Client: Which surface of this RICIN domain-containing protein does my minibinder cover?

Target: MASGAALALAGLALAAPSAEADVITFYSRLESASTANKCLGIYGGGTSNGTLAIQWSCNQNRDQYWFTESAGNTGGYLLKNLNGLCLEAPGWTNEPGAQLGQWSCHGGANQVWHISGEGYGGHRYQKTNSNLCISVEGGSPNNGARIIQWPCNNAADQYFKVGSIQVG

Starting binder: DGQDFDLSDPEAWKQYMEIILKAVKADKVKGTLDEIELFMKMLLYDIKYEIERETDPEAKKKQEEAKKLIEEILEVVKKKKQ

Structure prediction before any mutation:
Amino acid sequence: MASGAALALAGLALAAPSAEADVITFYSRLESASTANKCLGIYGGGTSNGTLAIQWSCNQNRDQYWFTESAGNTGGYLLKNLNGLCLEAPGWTNEPGAQLGQWSCHGGANQVWHISGEGYGGHRYQKTNSNLCISVEGGSPNNGARIIQWPCNNAADQYFKVGSIQVG
Amino acid sequence: DGQDFDLSDPEAWKQYMEIILKAVKADKVKGTLDEIELFMKMLLYDIKYEIERETDPEAKKKQEEAKKLIEEILEVVKKKKQ
């Protein structure tokens, strides 16, 4: 759905008057700090396990909204999108340059990310028990650029800003 | 689906932080207090970064107001965790 309010432009703009009804959530887009208006998303807006993560023009699709959920006593977090799937290193790989994807949330180490740095108005996410951070491959400014794990560094292509917040 | 707010619109920041503050006070936010705190700290860093880069005095004033609300939300969360 183009929006939950595709039928009514103003419906969700008045969320405050429904305070007695609703529990709100904080899903946010993760905007690339290296390229304005490019967001961490899932290829084709896919909802299946194994669909790969890409950089794409920021939009309001469910695959671009992420909740940073505590991963228990690990000190790290799951990145769970609005489709209910977690960002992960497929097959538990620690190979530098491997593309990330989504999978059913299970809390394994390949789905656990630590916030290991601040810069460029955003945050860097480091996979638990590794020196690998979520990165835009090659610092590419393009739609379809692969979201990979890469040795953590201070380059802007490893930082993601809260570009927009969905408040329900 | 909720509403998105644009980081370049300081008035939208204020409006949404007011909504969030009320919801946190009323225990109407999904997530643990630690998760809420993390998210608000991320926003605090983000808005501080934007304030440093803002050249329009009126926009900067509104961003400072929003920053104050984020700080107030964090204080409420801190008290609830005690």
């Amino acid at each position: 759905m183009a929006s939950g309010a595709a039928l009514a432009l103003a419906g969700l703009a008045l969320a405050a008057p429904s305070a007695e009804a609703d529990v709100i959530t904080f899903y946010s887009r993760l905007e690339s700090a290296s390229t304005a208006n490019k967001c961490l998303g899932i290829y084709g807006g896919g909802t299946s396990n194994g669909t790969l993560a890409i950089q794409w023009s920021c939009n309001q699709n469910r695959d671009q909204y992420w909740f940073t959920e505590s991963a228990g006593n690990t000190g790290g977090y799951l990145l769970k999108n609005l489709n209910g799937l977690c960002l992960e290193a497929p097959g538990w790989t620690n190979e530098p340059g491997a593309q990330l994807g989504q999978w059913s949330c299970h809390g394994g180490a390949n789905q656990v990310w630590h916030i290991s740095g601040e810069g460029y108005g955003g945050h860097r996410y480091q996979k638990t028990n590794s020196n690998l951070c979520i990165s835009v491959e090659g610092g590419s400014p393009n739609n379809g650029a692969r979201i990979i794990q890469w040795p953590c560094n201070n380059a802007a292509d490893q930082y993601f800003k809260v570009g927009s917040i969905q408040v329900g | 689906d909720g509403q998105d707010f644009d980081l370049s619109d300081p008035e939208a920041w204020k409006q949404y932080m007011e909504i969030i503050l009320k919801a946190v006070k009323a225990d109407k936010v999904k997530g643990t207090l630690d998760e809420i705190e993390l998210f608000m700290k991320m926003l605090l860093y983000d808005i501080k970064y934007e304030i440093e880069r803002e050249t329009d005095p009126e926009a900067k004033k509104k961003q400072e107001e929003a920053k104050k609300l984020i700080e107030e939300i964090l204080e409420v969360v801190k008290k609830k965790k005690q």

Consultant: Mostly strands and their adjoining loops. A short binder strand pairs with the target's C-terminal strand, while the binder's second helix crosses a hydrophobic patch and reaches a glycine-rich loop. All structures and effects here come from comparing computed models, with nothing measured.

Client: Take the starting binder as the reference, the design to beat. Its D1 forms a salt bridge with target R62. What does D1V do?

Consultant: Predicted binding is essentially unchanged. Valine gives up the salt bridge and rests against target Q166, which suggests that this terminal charge pair contributes little.

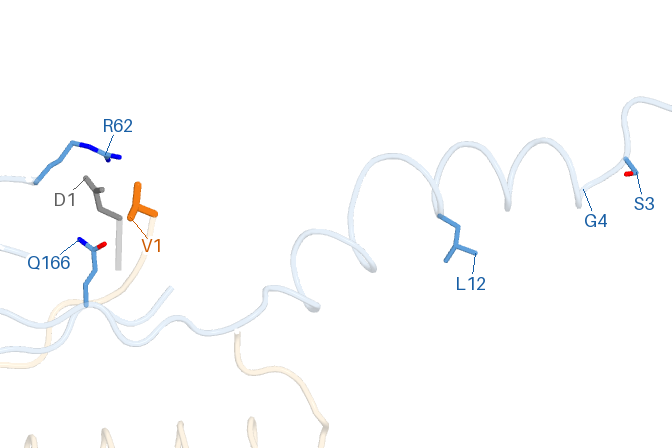
D1V near target R62 and Q166, with the old side chain gray, the new one orange and target residues blue. Dashes in these pictures mark polar contacts in a single prediction; only those that persist from model to model count as bonds in the text.

Client: And K28N+V29S+K30R? Binder K28 and K30 pair with the backbone of target I24, K30 touches target T25, and V29 touches target I24 and F26.

Consultant: Computed binding stays about level. The backbone pairing survives, N28 hydrogen-bonds to the backbone of target D22, and S29 keeps only target F26. This loop probably holds mainly through its backbone.

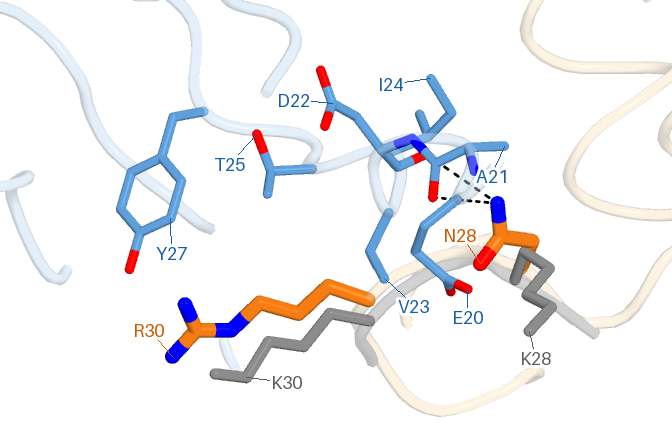
K28N and K30R beside target D22, I24 and T25.

Client: What about L7N+E35D+L38F? On the target, binder L7 touches G163, E35 lies against F67, E69 and S70 and bonds to the S70 backbone, and L38 meets T68, Y77 and I115.

Consultant: This mutant is predicted to bind worse. N7 bonds to the target G163 backbone, and F38 keeps leucine's partners. D35 retains its hydrogen bond but packs only against target F67. Its shorter reach may be the cost, though no substitution is isolated.

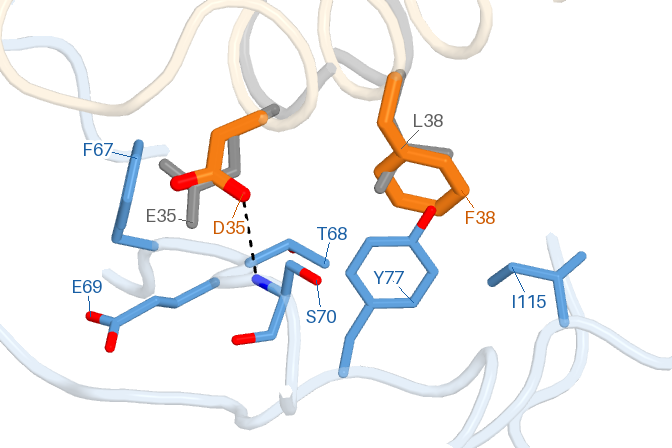
E35D and L38F among target F67, T68, S70 and Y77.

Client: How does Q3E+D4T+T55K fare? Q3 contacts target A13 and pairs with V167, D4 hydrogen-bonds to target Q60 and Y65, and T55 has no lasting contact.

Consultant: There is no real change in predicted binding. E3 loses target A13 but stays paired, T4 keeps target Q60 and trades Y65 for Q166, and K55 remains free. Strand pairing seems to matter more than the lost contacts.

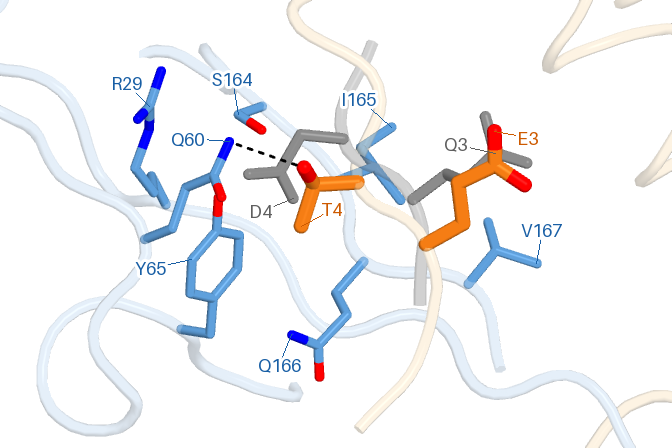
Q3E and D4T near target Q60, Y65, Q166 and V167.

Client: Consider L7E+V29L+Y45K. Binder L7 touches target G163, and V29 target I24 and F26. Y45 lies along target E118, G119 and G121 to H123, bonding to the G119 backbone.

Consultant: Computed binding goes down sharply. K45 forms a salt bridge with target E118 but leaves the glycines, E7 moves to target A10, and L29 keeps valine's partners. The binder shifts and loses its pairing with target V167. Glycines expose backbone on which a flat ring can rest, so losing tyrosine is a plausible contributor.

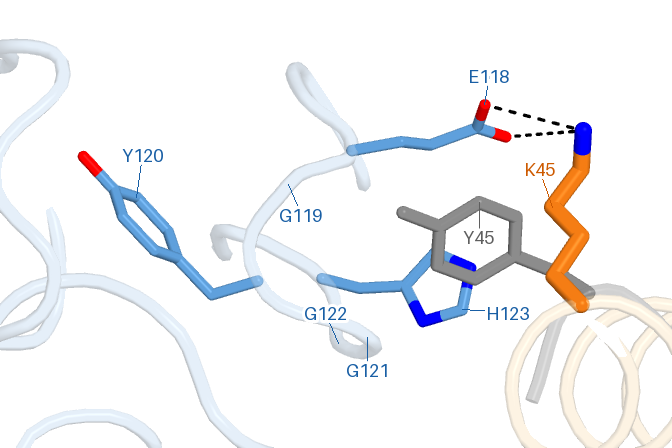
Y45K beside the target stretch from E118 to H123.

Client: What of E35F alone, replacing the glutamate against target F67, E69 and S70?

Consultant: Predicted binding is reduced. The ring finds target F26, F67, T68 and Y77, but the bond to S70 disappears, and binder I36 and L38 lose some packing. Added hydrophobic surface apparently cannot replace glutamate's fit.

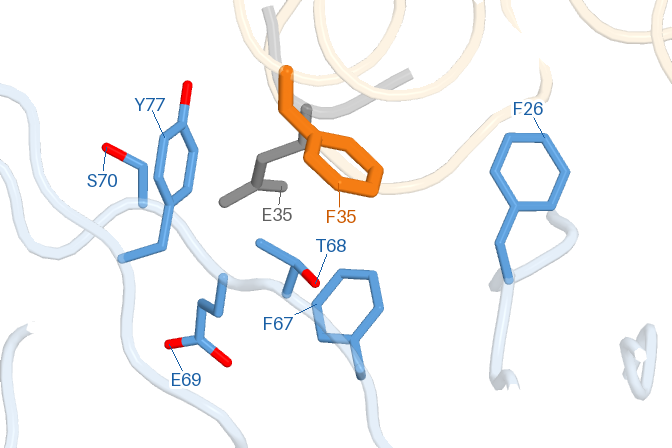
E35F among target F26, F67, S70 and Y77.

Client: Suppose D1N replaces the aspartate paired with target R62.

Consultant: It is predicted to bind about equally well. N1 has no persistent partner, again suggesting that the salt bridge is dispensable.

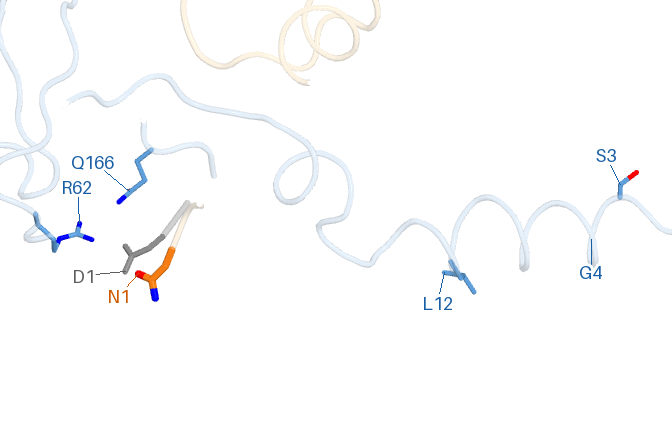
D1N near target R62 and Q166.

Client: And K28L, where lysine pairs with target I24 through its backbone?

Consultant: Predicted binding is unchanged. Leucine makes the same backbone bond, which likely explains the tolerance.

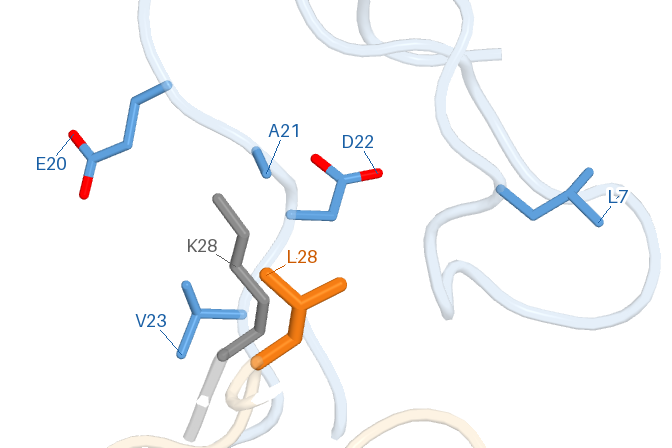
K28L near target D22 and V23.

Client: What happens with F5W+Y49G+E50L? The F5 backbone bonds to target S164, Y49 rests on target Y120 and G121, and E50 grazes target K161.

Consultant: The set is predicted to destabilize the complex. W5 pairs with target I165 and contacts V167, while G49 and L50 have no stable partners. Uncovering the target's glycine-rich loop may be responsible, but the effects cannot be separated.

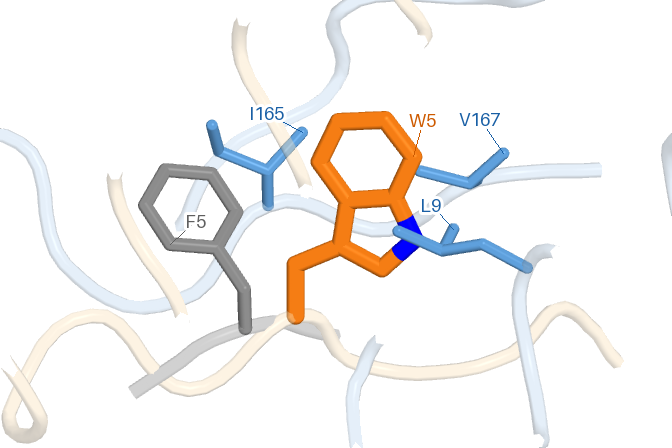
F5W beside target I165 and V167.

Client: How about K28R+E35Q+L43M? K28 pairs with target I24, E35 bonds to target S70, and L43 sits on target V162 and I165.

Consultant: Computed binding goes down. R28 stays paired, but Q35 keeps only target F67, and M43 only target I165. Since binder position 28 tolerates other residues, the losses at 35 and 43 are likelier causes.

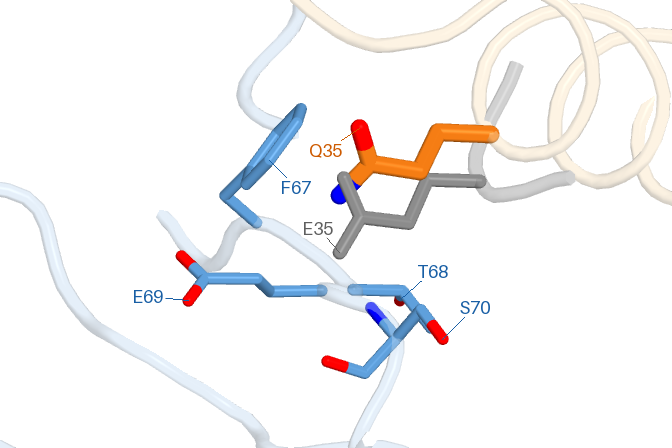
E35Q beside target F67, E69 and S70.

Client: Take D4M+F5N+E35I. D4 bonds to target Q60 and Y65, F5 to target S164, and E35 to target S70.

Consultant: That mutant is predicted to bind far worse. M4 only brushes the target, N5 loses steady contact, and the binder shifts, unpairing from target V167. I35 packs broadly but lacks the hydrogen bond. Disturbing strand and helix together may explain the large drop.

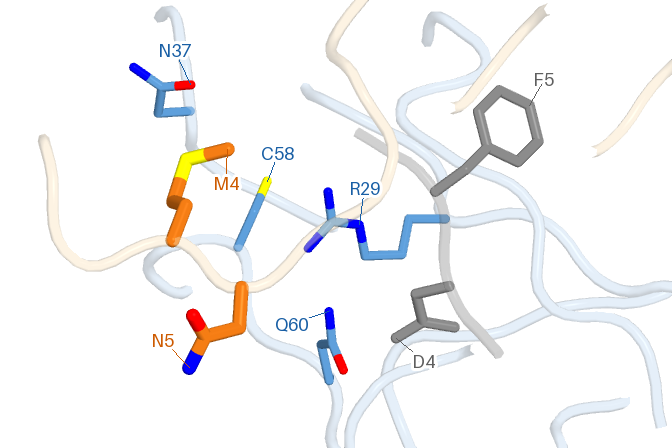
D4M and F5N near target R29, C58 and Q60, with the old binder laid onto the new pose.

Client: What if D1F puts a ring in place of the partner of target R62?

Consultant: Computed binding holds steady. F1 merely skims target Q166, so this terminus seems indifferent to side-chain type. The starting binder remains the reference.

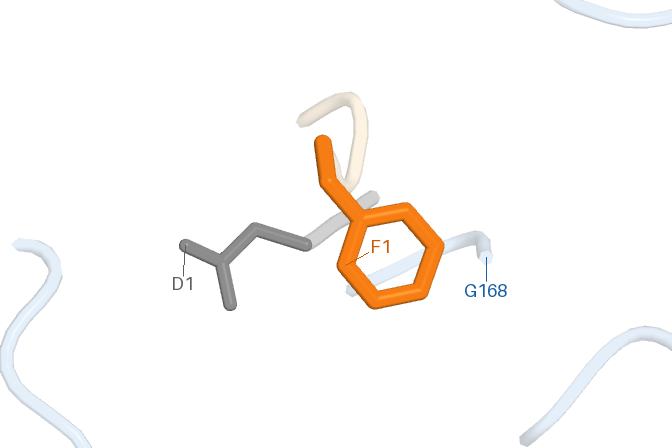
D1F near target G168, with the old binder laid onto the new pose.

Client: And D4T+A26E+G31H? D4 bonds to target Q60 and Y65, A26 has no regular contact, and G31 just reaches target F67.

Consultant: Predicted binding is improved, and this mutant becomes the reference. H31 nestles against target T25, F26 and F67 and bonds to the F26 backbone. T4 keeps the bond to target Q60, and binder E26 stays free. D4T also appears in an earlier neutral mutant, so histidine filling vacant space is the likeliest explanation, though unproven.

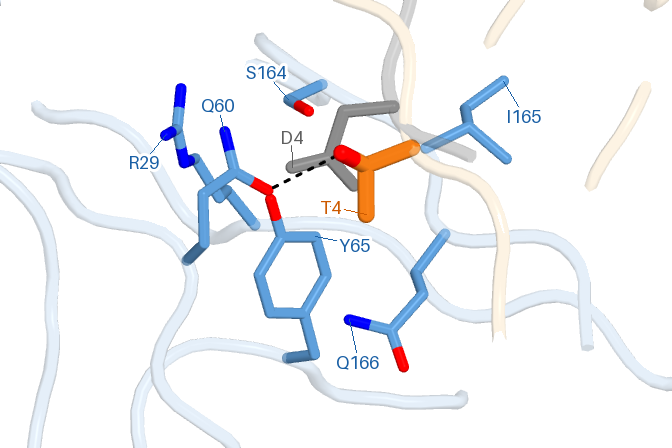
D4T among target Q60, Y65 and Q166.

Client: In that reference, F39 touches target F26, Y27, S28, F67 and I165. What does F39H do?

Consultant: It is predicted to stabilize the complex and is carried forward. H39 itself touches only target F26, while binder Y16 gains target I165 and binder L38 regains target T68. Other contacts vanish, so the pattern does not readily explain the gain.

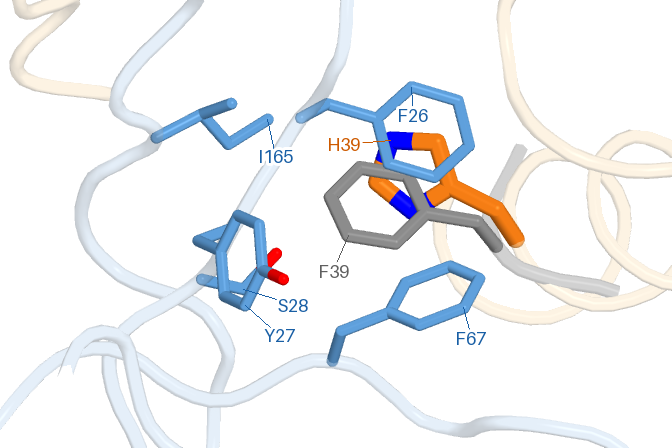
F39H among target F26, S28, F67 and I165.

Client: What about I36V+T55K+A66V? I36 touches target F26, and the others have no steady partners.

Consultant: Predicted binding is reduced, so the reference stands. V36 still meets target F26, which loses binder V29 but gains binder I20. K55 and V66 remain off the interface, and the cause is unclear.

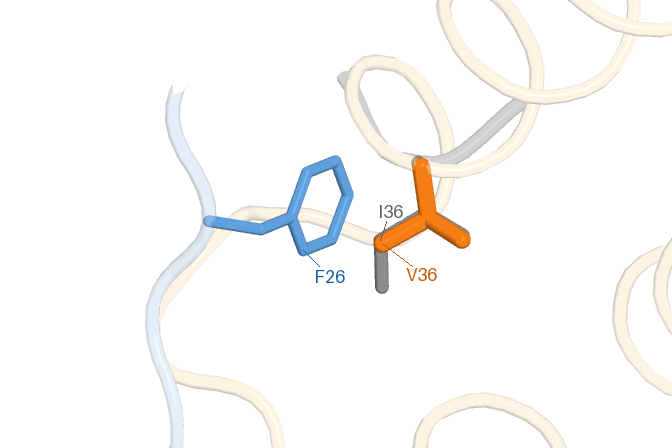
I36V beside target F26.

Client: Consider Q3Y+E35F+Y45R. Q3 pairs with target V167, E35 bonds to target S70, and Y45 covers the target's glycine-rich loop.

Consultant: Computed binding goes down steeply. Y3 stays paired, but F35 moves to target T68, Y77 and I115, and R45 hardly reaches target E118. This fits the earlier losses involving binder positions 35 and 45, and both probably contribute.

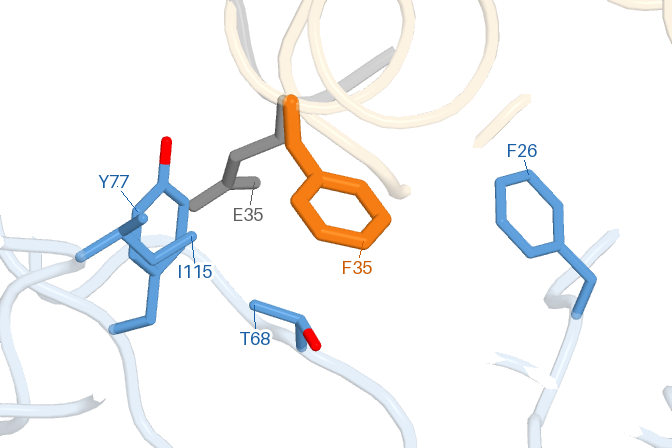
E35F near target T68, Y77 and I115, with the old binder laid onto the new pose.

Client: How does Y16L+I36V+D46Q fare? Y16 touches target F26, I165 and V167, I36 touches target F26, and D46 only skirts target G121 to H123 and V162.

Consultant: It is predicted to bind better and becomes the reference. L16 keeps target I165, and V36 keeps target F26. Q46 settles against target G121 and V162, bonding to the V162 backbone. The longer, neutral amide can donate a hydrogen bond that aspartate cannot, a plausible but unisolated benefit.

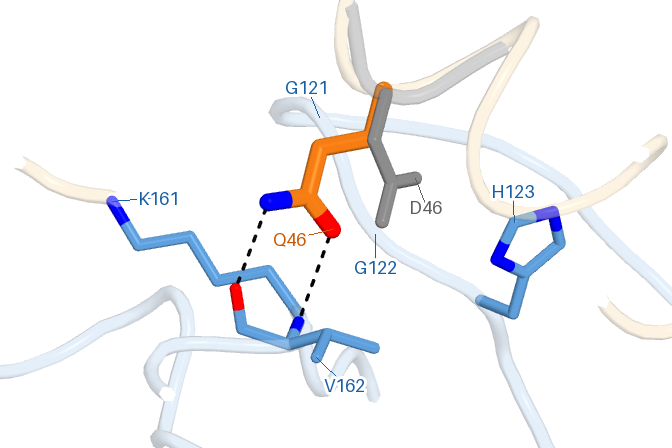
D46Q near target G121, H123 and V162.

Client: And L7A+L16F+Q46W? Binder L7 now contacts target V162, G163 and I165, L16 touches target I165, and Q46 bonds to target V162.

Consultant: Predicted binding is greatly reduced. A7 scarcely meets the target, F16 moves to target V167, and W46 lies against target K161 without the hydrogen bond. Lost packing and lost bonding around the target's C-terminal strand probably add up.

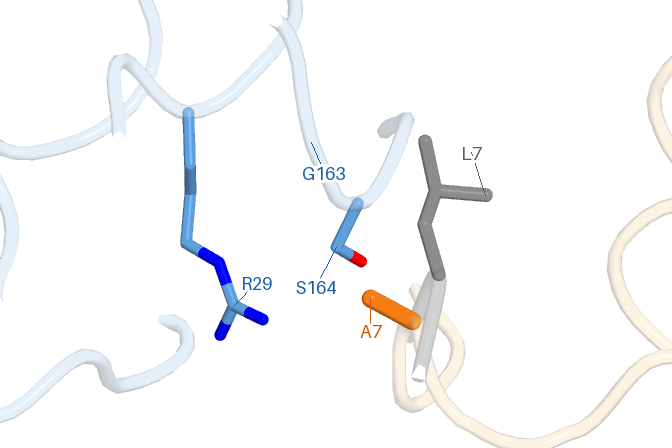
L7A near target G163 and S164, with the old binder laid onto the new pose.

Client: Which design comes out best overall?

Consultant: The one carrying D4T+Y16L+A26E+G31H+I36V+F39H+D46Q. It is predicted to bind far better than the start, and its interface is modelled with confidence.

Final binder: DGQTFDLSDPEAWKQLMEIILKAVKEDKVKHTLDEVELHMKMLLYQIKYEIERETDPEAKKKQEEAKKLIEEILEVVKKKKQ

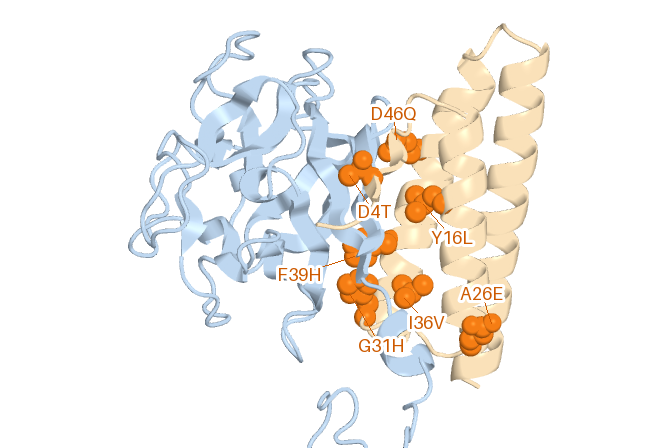
The final complex, with the target pale blue, the binder pale orange and side chains that differ from the start as orange spheres.

Client: So what does this target want from a binder?

Consultant: The predictions favor side chains that pack while hydrogen-bonding to exposed target backbone. In the final model, binder H31, E35, H39, Y45 and Q46 do so, bonding respectively to target F26, S70, T68, the glycine-rich loop and V162. Single substitutions support histidine over phenylalanine at 39 and glutamate over phenylalanine at 35. The other preferences are inferred from combined changes.

They also favor keeping binder residues 3 to 5 paired with the target's C-terminal strand, leucines at binder positions 7, 16 and 43 around target I165, and binder Y49 against target Y120. Binder positions 1 and 28 tolerate varied side chains. The changes to avoid, as predicted, are replacing binder E35, putting a flexible cation at 45, or combining a trimmed side chain at 7 with bulky rings at 16 and 46.